The starting design is a 71-residue minibinder whose three helices sit against a largely helical surface of the target, a DUF1993 family protein from Pseudomonadota.

Target sequence: MQSEGIEPRTVVPTRLFIHYLRQLDGLLRRVERFDPAIGGQRLHPDMFPLLQQARTATGFALRTSCPLAGREIVSFGEGDDSFASLYRELDDTLRYLAAIPDAAFDGMAARTIDTTAGFAQLRLGGAAYYTMYCLPNFFFHYSMVYAIARQAGVPVGKGDFDGYHGYPAGFSFEA

Starting design: RMRVPSDESDDFSEEDKREARNYAVRLMMRLPGLDGDDEIARLLRRGLRAKLKGFTMRQLRALIRGLEADR

The binder's M28, L48, K51, L52 and F55 gather around target F140. Helix 1 also reaches the target's Y20, F139, Y146 and F161, helix 2 runs along its T131 to N137 stretch, and helix 3 meets its L43 to M47 loop and R150. Every structure and binding outcome here is a computed prediction, with nothing measured. Each variant is made from, and compared with, the best design so far, called the working design. Mutations always refer to the binder.

## Variant 1

Q: What does M28L/L34M/K51G do?

A: Predicted affinity decreases sharply, and no reliable pose emerges. Before, M28 in helix 1 touches target F140 and S143, L34 in a loop touches target I6 and F139, and K51 in helix 2 hydrogen-bonds to target N137. Glycine cannot make that side-chain bond, but no mutation can be singled out.

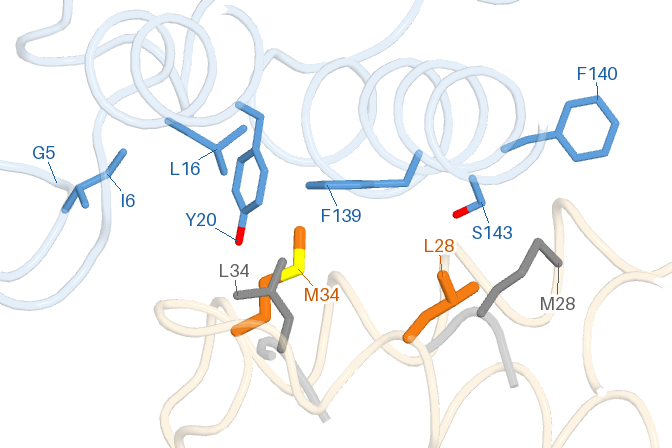
L34M and M28L near target I6, F139, F140 and S143, with old side chains gray, new ones orange and target residues blue. These views use one predicted model apiece and draw its polar contacts as dashes; a bond that most other predictions lack is treated as absent in the text.

## Variant 2

Q: How does L44A in helix 2 fare?

A: It is expected to be a much weaker binder. Leucine rests against target L135, P136 and F139, whereas the alanine variant cannot be placed with confidence. A lone methyl group probably covers too little of this nonpolar patch.

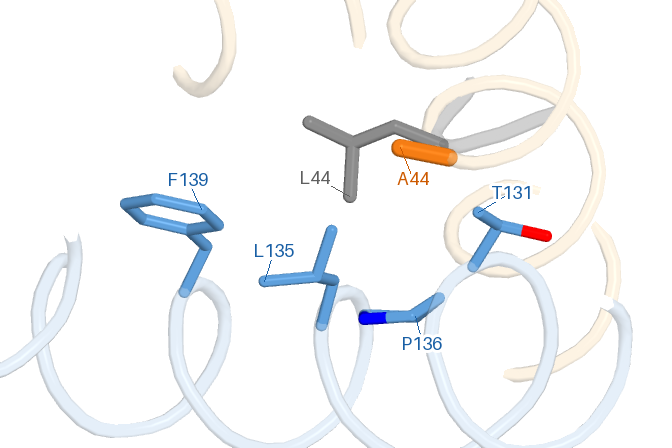
L44A beside target T131, L135, P136 and F139.

## Variant 3

Q: What happens with M28Q alone?

A: Predicted affinity decreases, and the pose becomes uncertain. Glutamine is about as long as methionine, but its polar amide is likely a poorer neighbor for the ring of target F140.

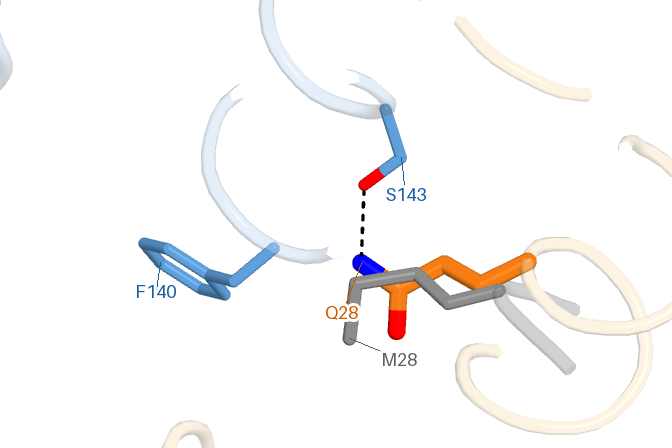
M28Q beside target F140 and S143.

## Variant 4

Q: What is the effect of L48V in helix 2?

A: A far weaker binder is expected, with no dependable pose. Leucine spans target P136 and F140, and the shorter valine may leave a gap that the unchanged neighbors cannot fill.

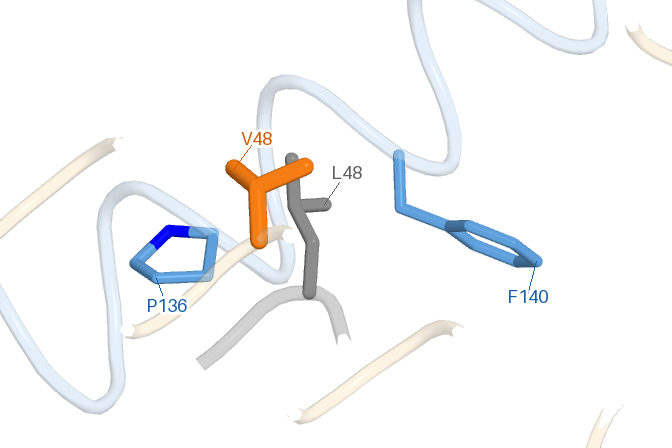
L48V beside target P136 and F140.

## Variant 5

Q: What follows from P32A in helix 1?

A: Predicted affinity increases. Alanine keeps the backbone hydrogen bond to target Y20 and the contact with F139, but gives up proline's packing on Y20 and F161. The pose shifts, bringing binder L31 against target K158 and breaking the salt bridge from binder D70 to target R150. The contacts do not explain the gain, though alanine may suit the helix better. P32A joins the working design.

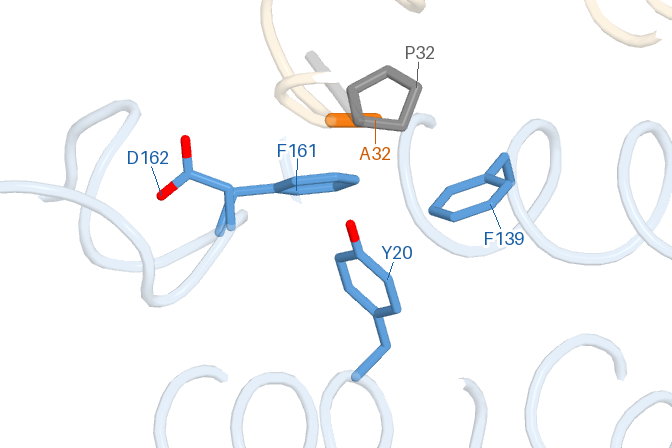
P32A among target Y20, F139, F161 and D162.

## Variant 6

Q: How does L44V compare?

A: This variant is expected to be a stronger binder. Valine lets go of target F139 but holds L135 and P136, and binder D70 regains its salt bridge with target R150. Valine may supply nonpolar bulk that alanine lacks while fitting more easily than leucine, although alanine was tried before P32A. L44V is carried forward.

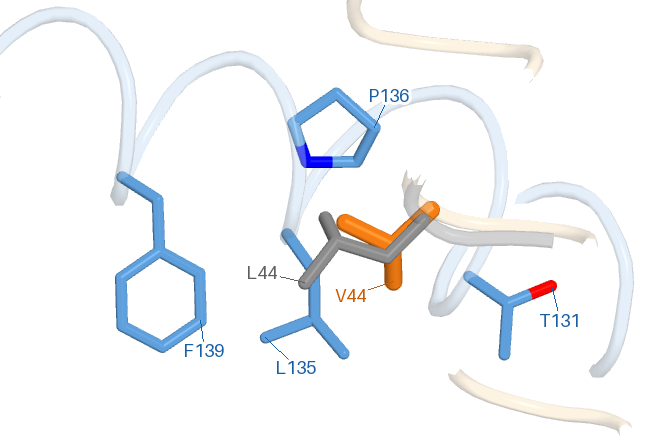
L44V beside target T131, L135, P136 and F139.

## Variant 7

Q: What does L63F in helix 3 do?

A: Predicted affinity stays about the same. Leucine touches only target L43, while phenylalanine also reaches F140, S143, M144 and A147. However, binder M28 loses target F140 and binder L31 loses target S143, so the ring may simply trade one set of contacts for another. L63 stays.

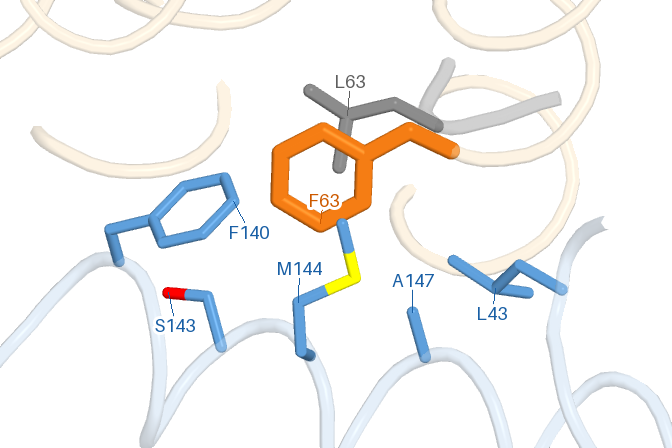
L63F among target L43, F140, S143, M144 and A147.

## Variant 8

Q: How does K51N/R58Q/L67I fare?

A: It is expected to be a weaker binder. N51 exchanges lysine's contacts with target N137 and F140 for a hydrogen bond to the P136 backbone. In helix 3, position 58 grazes target H44 with either side chain, and I67 replaces packing on target A147 with a backbone hydrogen bond to R150. Which change costs most is unresolved.

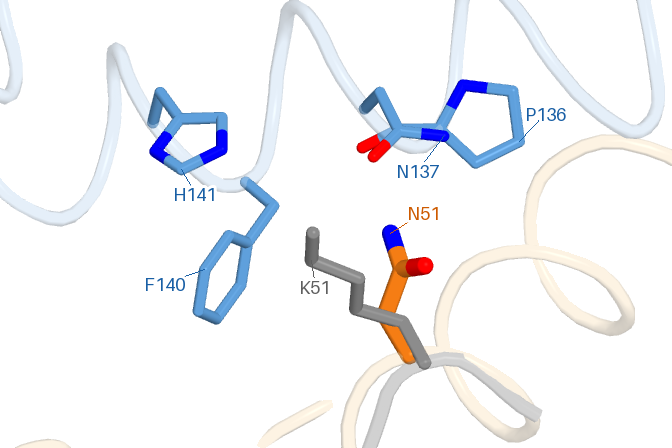
K51N near target P136, N137, F140 and H141.

## Variant 9

Q: What happens with L31F/E39L/L67V?

A: Predicted affinity decreases greatly. In helix 1, F31 keeps target Y146 and F161 and adds Y142, but loses S143 and K158. L39 in helix 2 brushes target E7, where glutamate had no lasting contact, and V67 hardly reaches target A147. The pose shifts, parting binder A62 from target L43 and binder D70 from target R150. A bulkier ring and a shorter valine could both contribute.

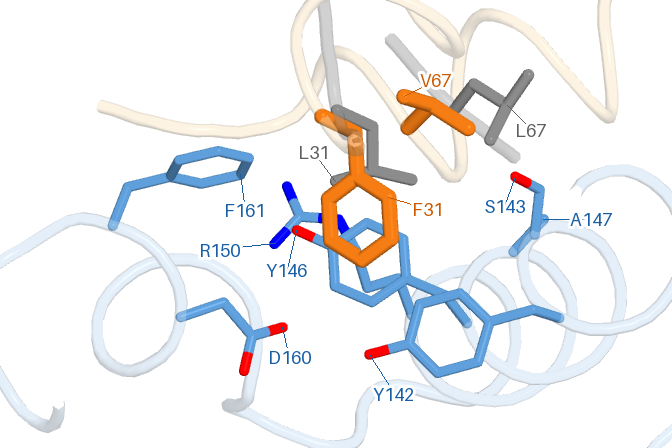
L31F and L67V near target Y142, S143, Y146, A147, R150 and F161.

## Variant 10

Q: What is the effect of G47E in helix 2?

A: A much weaker binder is expected, and no convincing pose is found. Glycine lies just within reach of target M132 and P136, so there may be little room for a side chain, especially a charged one.

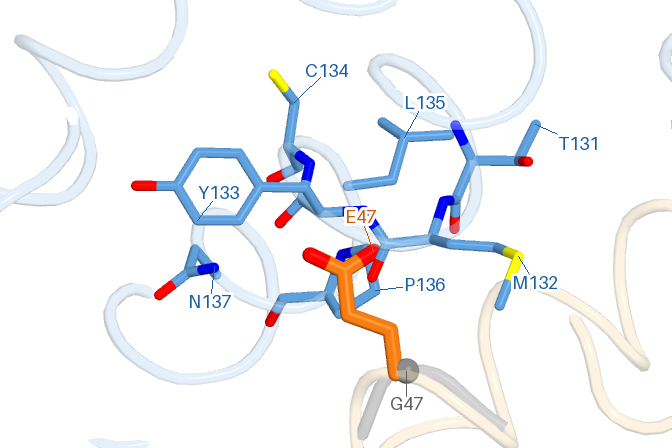
G47E, with the variant laid onto the earlier design's pose, beside target residues T131 to N137.

## Variant 11

Q: How does L31H alone compare?

A: Predicted affinity decreases steeply. Histidine still touches target K158 and F161 but loses S143 and Y146. Phenylalanine also lost S143, which suggests that leucine's branched, nonpolar shape fits here better than a flat ring.

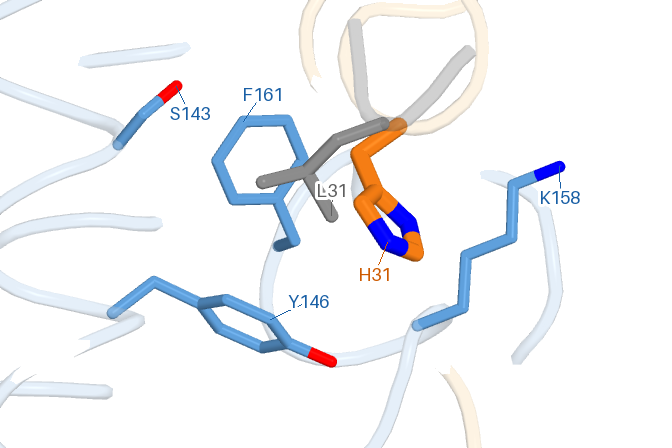
L31H among target S143, Y146, K158 and F161.

## Variant 12

Q: What does G47Q do?

A: It is expected to be a far weaker binder, with no trustworthy pose. Glutamine is neutral, so charge alone cannot account for the glutamate result. Crowding against target M132 and P136 would explain both.

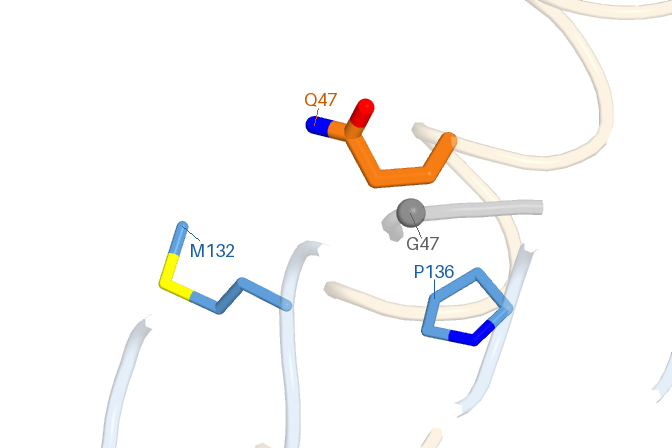
G47Q beside target M132 and P136.

## Variant 13

Q: What follows from L43D/A62P/G66A?

A: Predicted affinity increases. In helix 2, D43 keeps leucine's contacts with target T131 and M132 and adds a hydrogen bond to T131, whose hydroxyl suits a carboxylate partner. In helix 3, P62 retains target L43 but loses H44. Where glycine only skimmed the surface, A66 sits against target A147 and hydrogen-bonds through its backbone to R150. Binder I40 gains target T131, and binder L67 moves from target A147 to Y146. The credit cannot be divided, and all three mutations enter the working design.

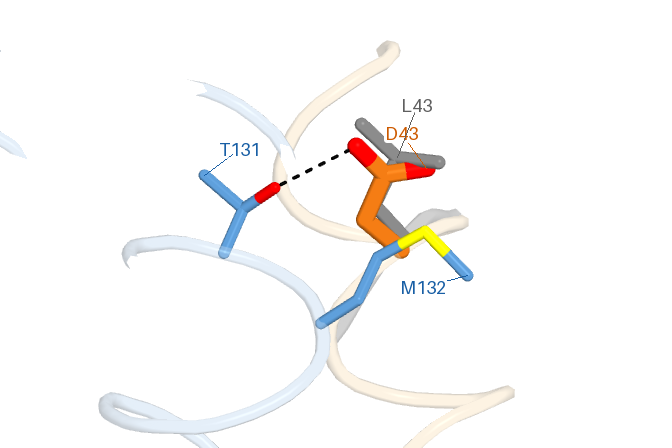
L43D beside target T131 and M132.

## Variant 14

Q: How does L48A/L52F/Q59F fare?

A: Predicted affinity is essentially unchanged. A48 loses target F140 and scarcely meets P136, while F52 keeps leucine's contact with F140. In helix 3, F59 gives up target H44 and the hydrogen bond to D46, keeps M47, and gains L43, F140 and M144. Among smaller rearrangements, binder D43 loses target T131 and binder V44 gains it. The new rings may offset the smaller residue at 48, help that L48V lacked. None is kept.

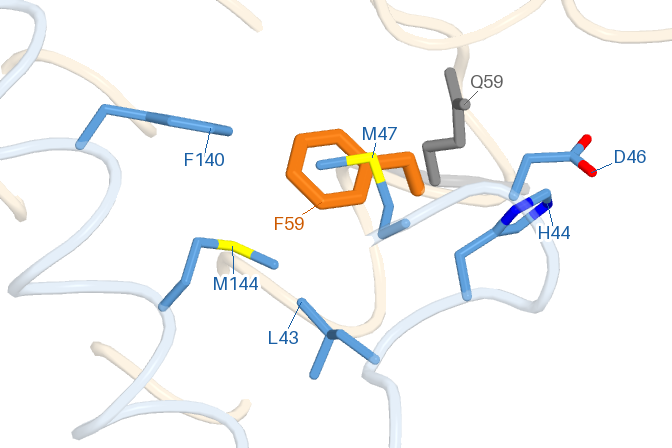
Q59F among target L43, H44, D46, M47, F140 and M144.

## Variant 15

Q: What happens with D7K?

A: The variant is expected to bind about as well as the working design. This loop position makes no lasting target contact with either charge, which probably explains the indifference. Binder L31 loses target S143 at no apparent cost. D7 stays.

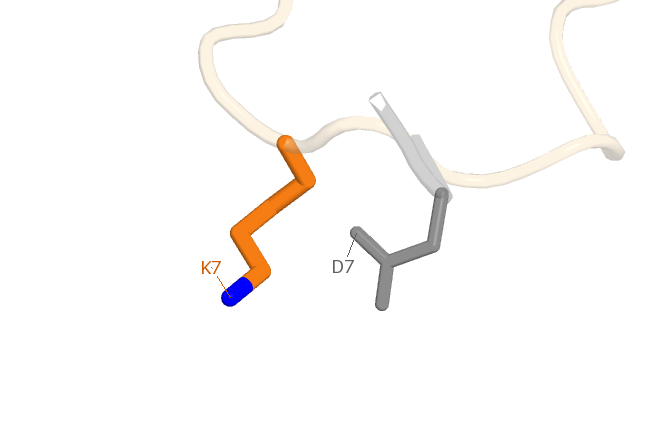
D7K, with the old binder laid onto the new pose and no target residue close enough to draw.

## Variant 16

Q: What is the effect of D16E/K51N/R58K?

A: Predicted affinity holds roughly level. Position 16 in helix 1 stays clear of the target. N51 keeps target F140 but loses N137, K58 only brushes target H44 where arginine rested against it, and binder L31 loses target S143. The N137 hydrogen bond thus seems dispensable here, so K51N need not be the cause of the drop in variant 8. These mutations are not kept.

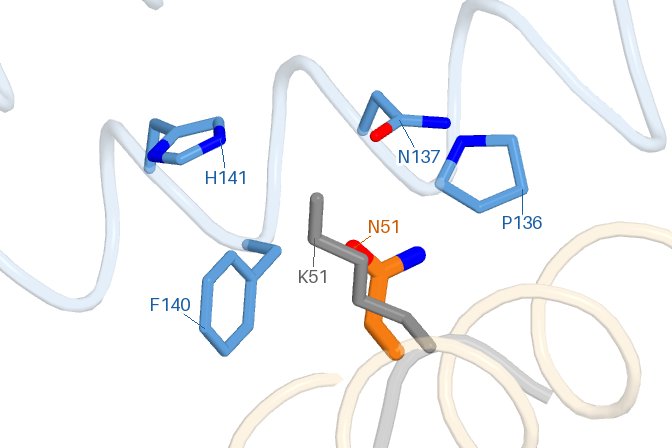
K51N near target P136, N137, F140 and H141.

## What this target wants

The best design is variant 13, carrying P32A/L43D/L44V/A62P/G66A. Its modelled interface is confident, and it is expected to be a much stronger binder than the starting design.

Final design: RMRVPSDESDDFSEEDKREARNYAVRLMMRLAGLDGDDEIARDVRRGLRAKLKGFTMRQLRPLIRALEADR

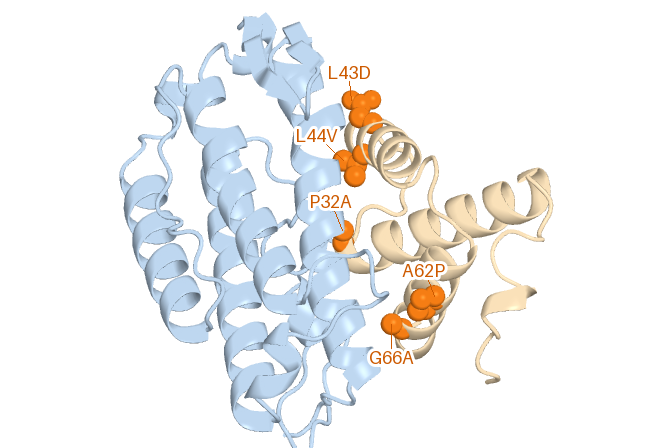
The final complex, with the target pale blue, the binder pale orange and side chains that differ from the start as orange spheres.

The predictions favor nonpolar cover around target F140, supplied by binder M28, L48, L52 and F55, with K51 alongside. They favor leucine at binder 31 against target Y146 and F161, and alanine over proline at 32 beside target Y20 and F139. Along target M132 to P136, they favor close packing, with valine at binder 44 and glycine at 47. Binder D43 at target T131, P62 at target L43 and A66 at target A147 and R150 are supported only as a set.

The predictions argue against polar replacements at binder 28 or 31, long side chains at 47, alanine at 44, and shortening 48 without other changes. Extra aromatic contacts from 59 or 63 bring no net predicted gain in the variants tried, so this surface appears to reward fit more than added bulk.